# Fitting a helical minibinder to a fatty acid-binding protein

A surface that mixes greasy side chains, charged groups and exposed backbone poses a chemical problem: a binder must cover the nonpolar parts while compensating any polar group it pulls away from water. Here that surface belongs to a fatty acid-binding protein from Protostomia, and the binder is a helical miniprotein of 87 residues. None of these binders has been made or assayed; all structures and binding effects are computed.

Target sequence: MVEALVGTWKLESSENFDELLKELNVGFMVRKVATSSKPNVEISKNGDEWTIKTISLKTTESKFKIGEEFEEHKADGSKGKSTFTIDGDKLVQKSDNQGKEYFTTREVEGGKLKVTVKAGNVTCIRTYVKA

Starting binder: SKAEELARLIGLGAKVFTMVLIIAVEEGKPDVVKYLIEIEKEIEKNPFLPEKFLEYAIEIVKDRPDVVEYTKKALKEAREAIKKINQ

Co-folded model of the target and the binder:
């Protein structure tokens, strides 16, 4: 159930994150900060509205309803369009950032939050544990 | 080692750079954003430029006391790293 995603999560491991950021045209200096960071992620739900809050150098927050496109404000100050859907136990996010489309899947696997981002030929996997 | 101190110098610059970028976007200061894009390319070529960037950043963030304090501390640490590299 996607309700298992609700909670506060602490970054445990990261695979191909710098490669993902390069694919998304994130600049050298911001990549240095992002790859050295261990953010917390808070996921909550109030009725039909979800909130995903990423706590790092700049705390970002996205509020959304399933199926409704919204404007997402990224930590680096860029903006994009996102739409979330549910696929079984997975929360799937389709993102478009200045013409670059990519997908983020969030699921609980073995009690851990597994966040998989696919952009172009890059697959980034970031795994979080309950805080 | 010199490599570790160089990485530290770049890291100090990168953190302040990212904070200044966020501020400049939020405050609608496109000239600052343009400067940041340009200096980023130069820092890749010259890893000692973070010191000069940090000096300039203090003026950019002067209206944000917590960021100013952080930036001054980062500048002091950057100068120490450069001193160790040159010894």
């Amino acid at each position: 159930m996607v309700e298992a995603l609700v909670g506060t999560w602490k970054l445990e491991s990261s695979e191909n994150f710098d490669e993902l950021l390069k694919e998304l045209n994130v600049g050298f200096m911001v990549r240095k900060v992002a790859t050295s960071s261990k953010p917390n992620v808070e996921i909550s739900k109030n009725g039909d509205e979800w909130t995903i809050k990423t706590i790092s150098l700049k705390t970002t927050e996205s509020k959304f309803k399933i199926g409704e496109e919204f404007e997402e404000h990224k930590a680096d100050g860029s903006k994009g369009k996102s739409t979330f859907t549910i696929d079984g136990d997975k929360l799937v996010q389709k993102s478009d950032n200045q013409g670059k489309e990519y997908f983020t899947t969030r699921e609980v696997e073995g009690g851990k939050l597994k966040v998989t981002v696919k952009a172009g030929n890059v697959t980034c996997i970031r795994t979080y544990v309950k805080a | 080692s010199k490599a570790e101190e160089l990485a530290r110098l770049i890291g100090l610059g990168a953190k302040v750079f990212t904070m200044v970028l966020i501020i400049a976007v939020e405050e609608g200061k496109p000239d600052v954003v343009k400067y940041l894009i340009e200096i980023e390319k130069e820092i890749e070529k010259n890893p000692f430029l973070p010191e000069k960037f940090l000096e300039y950043a203090i003026e950019i963030v002067k209206d944000r006391p917590d960021v100013v304090e952080y930036t001054k501390k980062a500048l002091k640490e950057a100068r120490e790293a450069i001193k160790k590299i040159n010894q």

Each mutant is compared with its parent, the best design up to that point.

## Helix 2 and the start of a target helix

Does E40D damage binding to the target?

Prediction: It does; binding suffers badly. The binder's Glu40 lies against target Gly27, Phe28 and Met29 and hydrogen-bonds to the backbone of Phe28 and Met29. Aspartate keeps the charge but is one methylene shorter, and this mutant has no reliably modelled pose. Reach may be limiting in this parent.

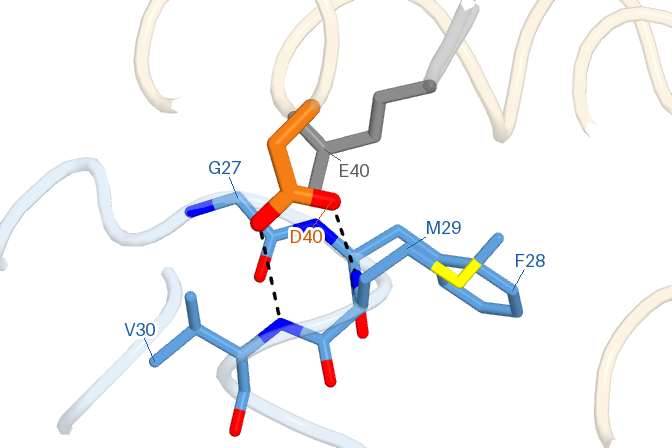
E40D, with the old side chain in gray, the new one in orange and target Gly27, Phe28, Met29 and Val30 in blue. Here and below, any dashes link polar atoms that lie close in one sampled model; the text counts only contacts that most of the models share.

Is E40D/P50I harmful or helpful to the complex?

Prediction: Helpful, and this mutant becomes the parent. Pro50, in binder helix 3, has no consistent partner, whereas Ile50 rests on target Met29. Binder Asp40 now reproduces the glutamate's contacts, Ile43 gains target Phe28, and Glu44 forms a salt bridge with target Arg31. Since E40D alone fares so badly, P50I accounts for the rescue, perhaps by steadying the packing around Met29. Whether aspartate is preferable to glutamate alongside Ile50 is untested.

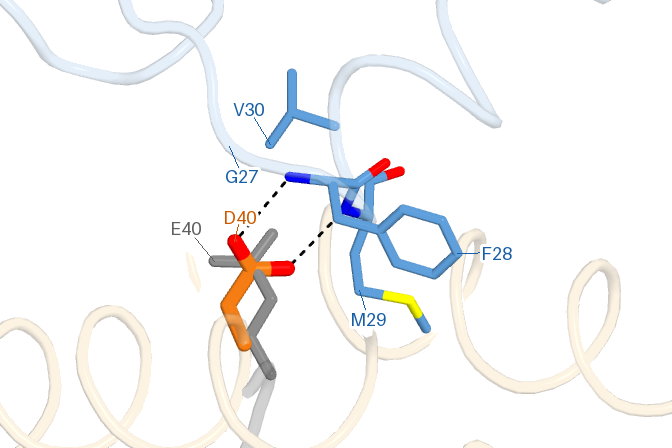
The E40D substitution of E40D/P50I, beside target Gly27, Phe28, Met29 and Val30.

Is binding lost with I43V?

Prediction: Yes, binding declines. Like isoleucine, the binder's Val43 touches target Phe28 and Met29. With one carbon fewer, it probably fills the space less snugly.

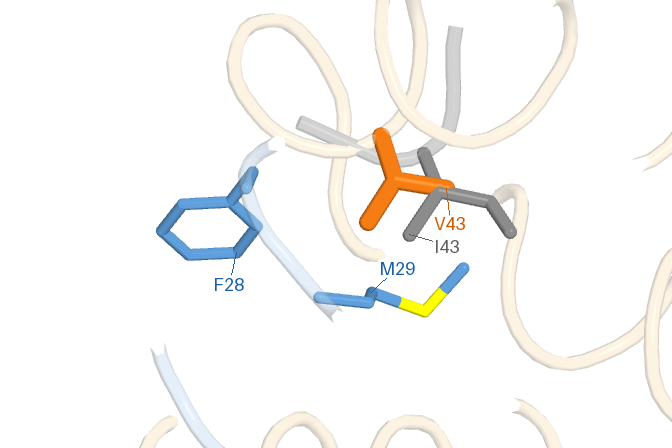
I43V beside target Phe28 and Met29.

Would D40M make the binder better?

Prediction: Probably not; it looks far worse. The binder's Asp40 hydrogen-bonds to the backbone of target Phe28 and Met29, at the start of a helix, where free amide NH groups generally welcome a carboxylate. Methionine is a poor partner for them, which may explain why no dependable complex emerges.

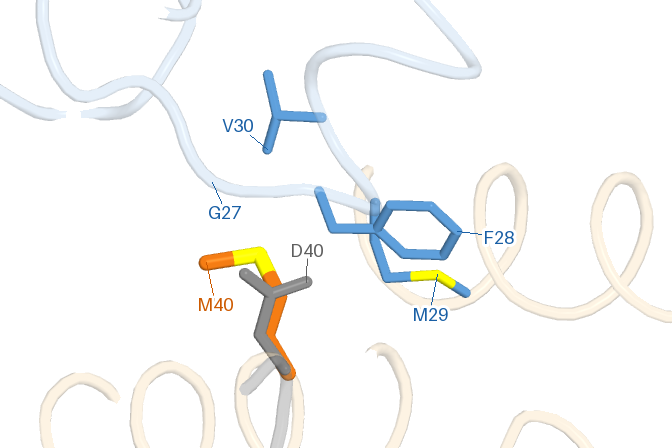
D40M laid onto the parent's pose, with target Gly27, Phe28, Met29 and Val30.

What consequence does E44K have for binding?

Prediction: Binding becomes much weaker. The binder's Glu44 leans on target Phe28 and pairs with target Arg31, but the lysine mutant cannot be placed with confidence. Reversing the charge plausibly turns attraction into repulsion.

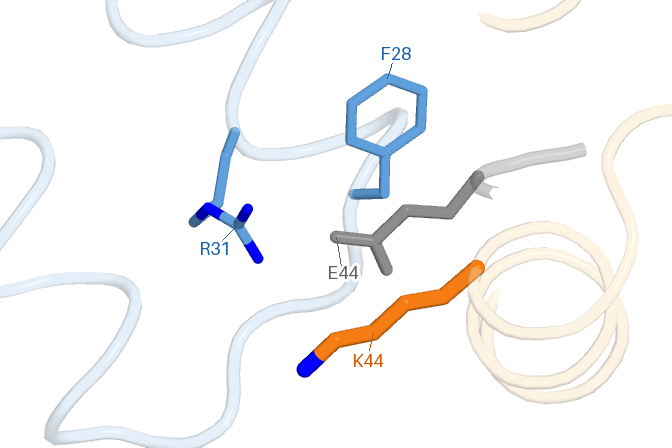
E44K with target Phe28 and Arg31.

## The nonpolar face and its charged edge

Would you keep the F17Y/E26K mutant or drop it?

Prediction: Drop it; binding suffers. The binder's Tyr17 covers target Met29 and Val30 as Phe17 does, while Lys26 gives up the salt bridge from Glu26 to target Lys58 and finds no replacement. The lost charge pair is the likelier cause, though the substitutions are not separated.

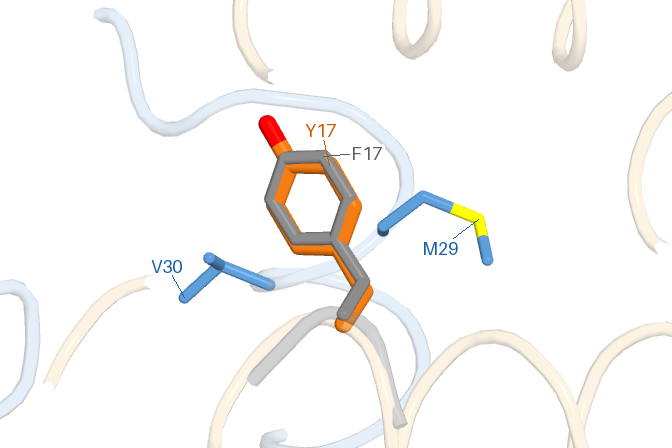
F17Y against target Met29 and Val30.

Does I10F/I22D damage binding?

Prediction: It does; binding weakens. The binder's Ile10 touches target Phe28 and Lys32, but Phe10 retains only Phe28. Binder Ile22 lies along target Lys58, which Asp22 only grazes despite its complementary charge. Binder Asp40 adds hydrogen bonds to the target backbone, yet Ala14 leaves target Met29, and Thr18 and Met19 leave target Leu57. Either substitution could be loosening helix 1.

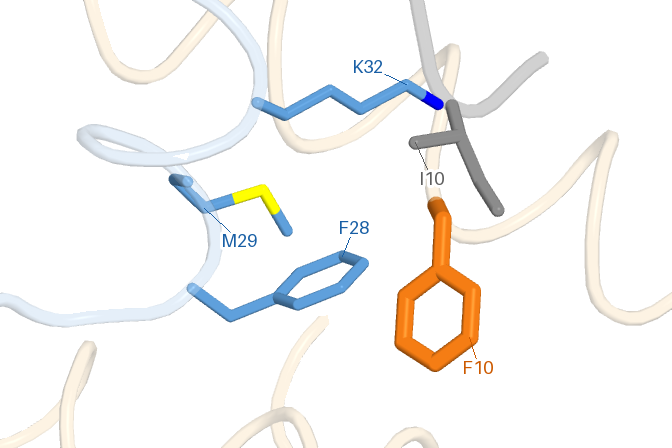
I10F near target Phe28, Met29 and Lys32.

Is I10L harmful or helpful to the complex?

Prediction: Harmful. The binder's Leu10 loses isoleucine's hold on target Phe28 and Lys32, and the pose moves. Target Leu57 trades binder Thr18 and Met19 for Leu21 and Ile22, target Met29 loses binder Ala14, and target Asp76 meets binder Ile37. Leucine and isoleucine are isomers, so the position of the branch appears to matter.

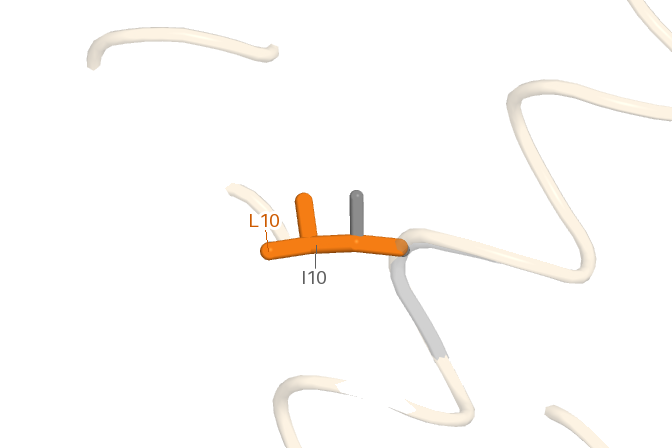
I10L, with the parent laid onto the new pose and no target residue near enough to draw.

Is binding lost with I43R?

Prediction: Yes, binding declines steeply. The binder's Ile43 nestles against target Phe28 and Met29, whereas arginine leaves no trustworthy pose. A long, charged side chain is probably costly to bury against these nonpolar neighbors.

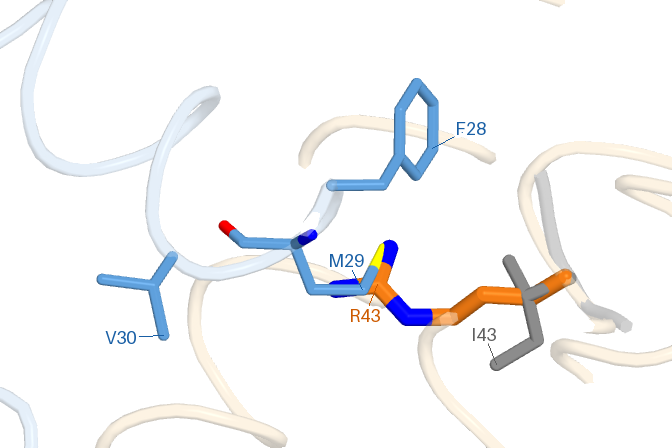
I43R laid onto the parent's pose, with target Phe28, Met29 and Val30.

## Along helix 1

Would K15L make the binder better?

Prediction: Probably, yes, and this mutant becomes the parent. The binder's Lys15 only brushes target Val33 and Leu57. Leu15 settles against Leu57, although binder Met19 loses its own contact there. A hydrocarbon side chain likely suits this greasy patch better than a charged one.

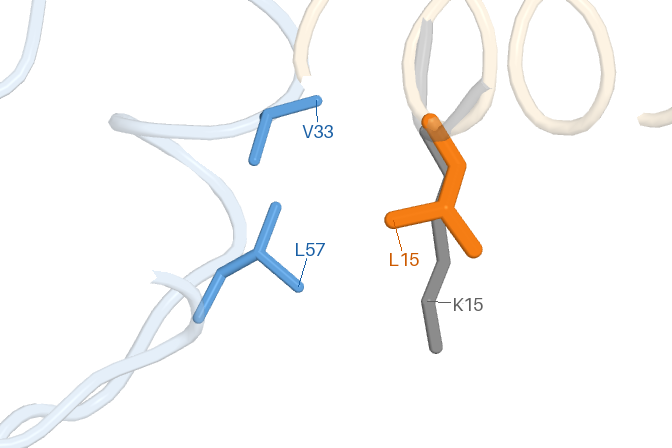
K15L beside target Val33 and Leu57.

What consequence does F17H have for binding?

Prediction: Essentially none; binding is about unchanged, and the parent stays. The binder's Phe17 covers target Met29 and Val30, while His17 keeps only Met29. Binder Thr18 gains target Val33, and binder Ile43 loses target Phe28. A smaller, more polar ring seems adequate, or these changes may offset one another.

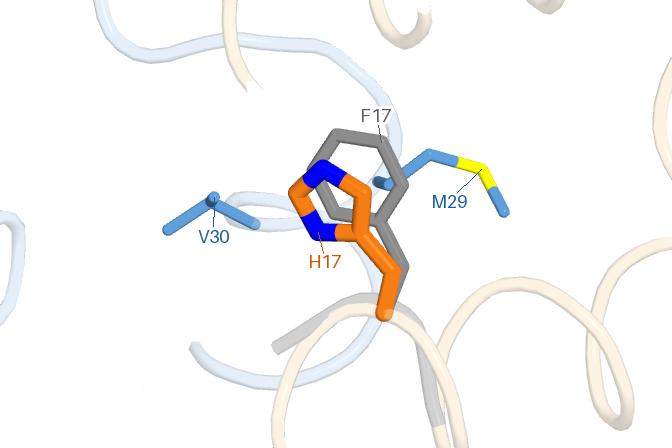
F17H with target Met29 and Val30.

Would you keep A14M/L21M or drop it?

Prediction: Drop it; binding suffers greatly. The binder's Ala14 touches target Met29, and Met14 extends to Lys32 as well. Binder Met21 loses leucine's faint contact with target Val30 and Asp76. The binder repositions: its Asp40 gains a hydrogen bond to the backbone of target Val30, but its Ile10, Thr18 and Ile22 part from target Lys32, Leu57 and Lys58, respectively. Crowding at position 14 is plausible, though L21M may contribute.

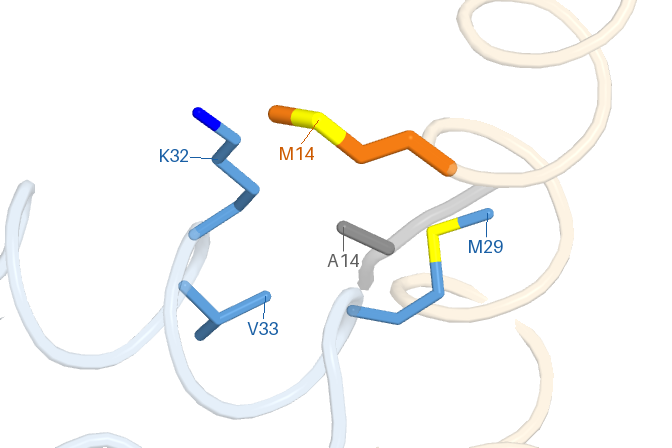
A14M among target Met29, Lys32 and Val33.

## Around the target's Phe28

Does I10Q damage binding to the target?

Prediction: It does; binding suffers. Where the binder's Ile10 sits against target Phe28 and Lys32, Gln10 merely skims them and Met29. Binder Ile43 also loses Phe28. A polar amide is presumably a poor replacement for a compact hydrocarbon here.

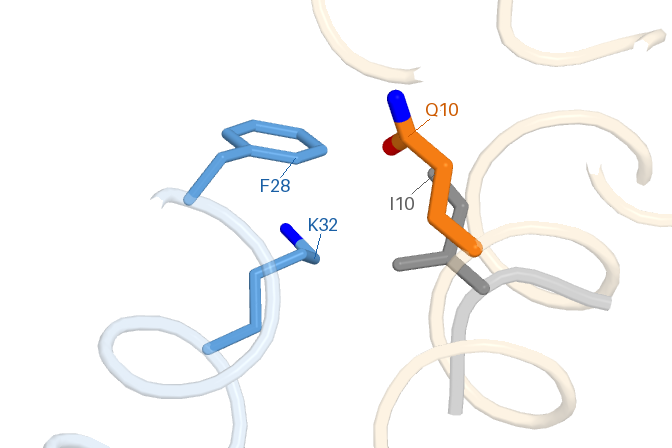
I10Q near target Phe28 and Lys32.

Is D40T harmful or helpful to the complex?

Prediction: Very harmful. The binder's Thr40 preserves the hydrogen bonds to the backbone of target Phe28 and Met29, but loses aspartate's close fit against Gly27 and Phe28. Hydrogen bonding alone thus seems insufficient. The packing, the negative charge at the positive end of the target helix, or both may be needed.

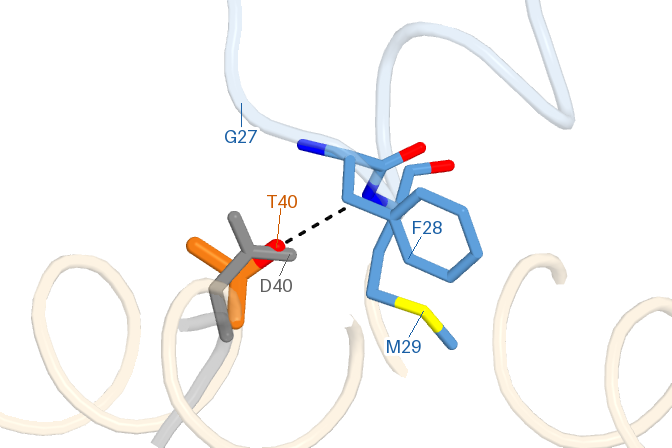
D40T with target Gly27, Phe28 and Met29.

## The target's Asp76 loop and Met29 helix

Is binding lost with V25R?

Prediction: No, it strengthens greatly, and this mutant becomes the parent. The binder's Val25 touches only target Gly77. Arg25 stretches along target Asp76, Gly77 and Ser78, forming a salt bridge with Asp76 and a hydrogen bond to its backbone. Binder Ile22 also gains Asp76. Arginine's length and guanidinium group probably let it engage charge and backbone together, as valine cannot.

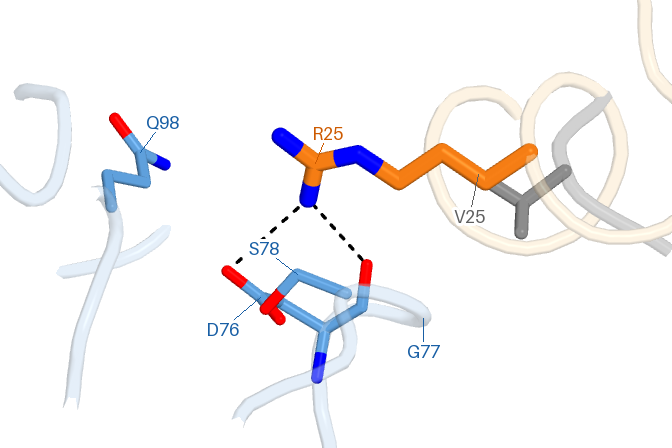
V25R with target Asp76, Gly77, Ser78 and Gln98.

Would A14I make the binder better?

Prediction: Probably not; it looks far worse. The binder's Ile14 keeps alanine's contact with target Met29 and adds Lys32 and Val33, but binder Ile10 loses Lys32. The same loss accompanies Met14, suggesting that bulk here disturbs the neighboring fit even as it touches more of the target.

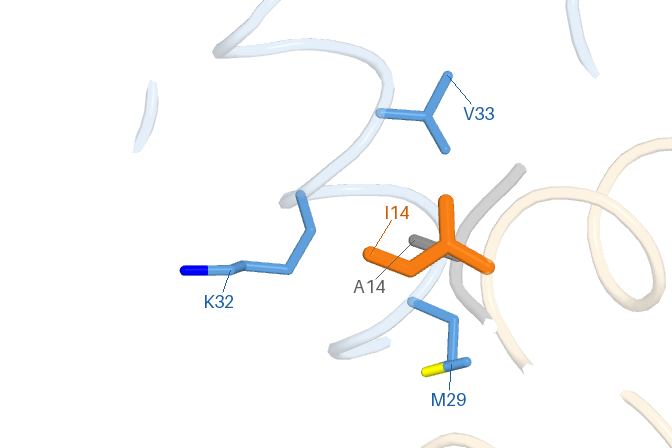
A14I among target Met29, Lys32 and Val33.

What consequence does F17W/R25T have for binding?

Prediction: Binding becomes much weaker. The binder's Trp17 retains phenylalanine's contacts with target Met29 and Val30, but Thr25 keeps none of arginine's interactions around target Asp76. Binder Ile22 also loses Asp76, Glu26 its salt bridge to target Lys58, and Asp40 its contact with target Gly27. Given the effect of V25R, removing arginine is the likely cause, although tryptophan may share the blame.

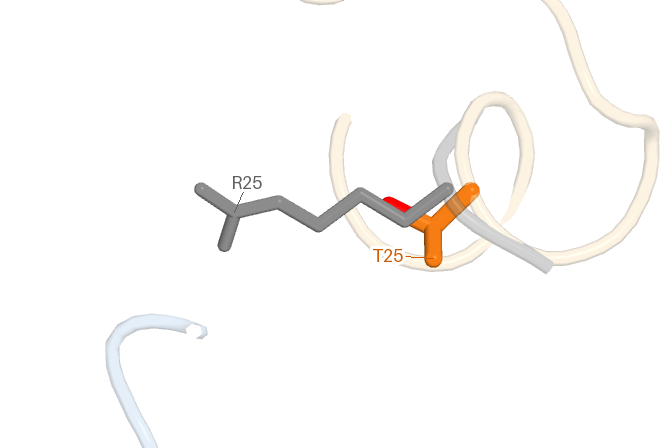
R25T, with the parent laid onto the new pose and no target residue near enough to draw.

Would you keep A14I/I43W or drop it?

Prediction: Drop it; binding suffers severely. In the parent, Ala14 and Ile43 both meet target Met29, and Ile43 also meets target Phe28. With both enlarged, no convincing bound arrangement appears. A14I is already very damaging alone, so the effect of I43W remains unclear.

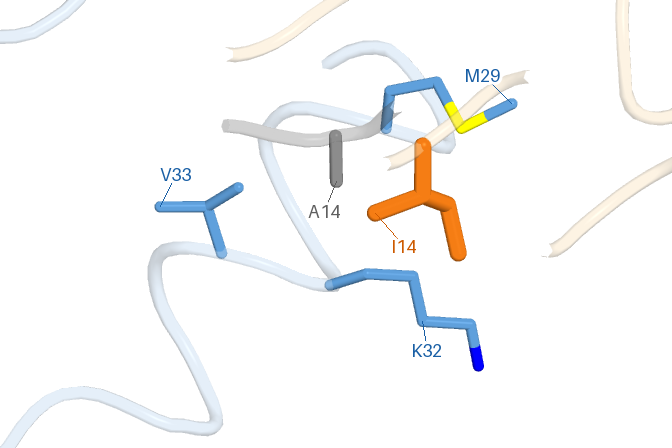
The A14I substitution of A14I/I43W, with target Met29, Lys32 and Val33.

## The whole interface

The best design carries K15L/V25R/E40D/P50I. It has a confidently modelled interface and is predicted to bind far better than the starting binder.

Final binder: SKAEELARLIGLGALVFTMVLIIAREEGKPDVVKYLIEIDKEIEKNPFLIEKFLEYAIEIVKDRPDVVEYTKKALKEAREAIKKINQ

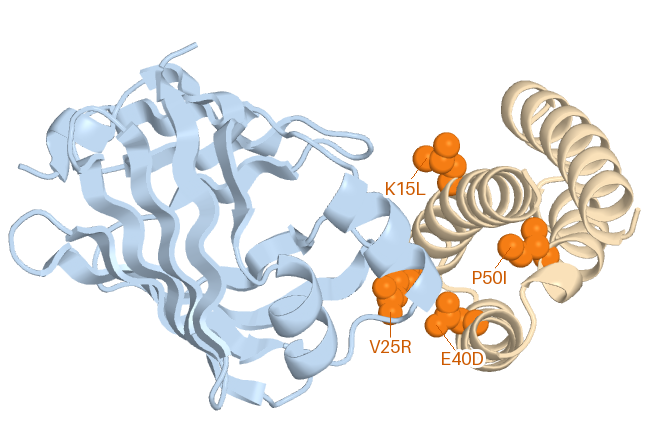
The final complex, with the target in pale blue, the binder in pale orange and side chains that differ from the start as orange spheres.

The predictions favor a closely fitted nonpolar surface around target Phe28 and Met29, built from isoleucines at binder positions 10, 43 and 50, a small alanine at 14 and a ring at 17, where histidine does about as well as phenylalanine. They prefer leucine to lysine at binder position 15, by target Val33 and Leu57. In the final model, binder Leu15 rests on Val33 while Thr18 covers Leu57.

Around this core, they favor matched polar groups: binder Arg25 for target Asp76, binder Glu44 for target Arg31 and, less certainly, binder Glu26 with neighboring Ile22 for target Lys58. Binder position 40 is best served by a carboxylate facing the start of the target helix, with aspartate succeeding only alongside Ile50.

The changes they disfavor in the binder are added bulk at 14, altered shape or polarity at 10 and 43, a neutral side chain at 40, a positive charge at 44 and a short side chain at 25.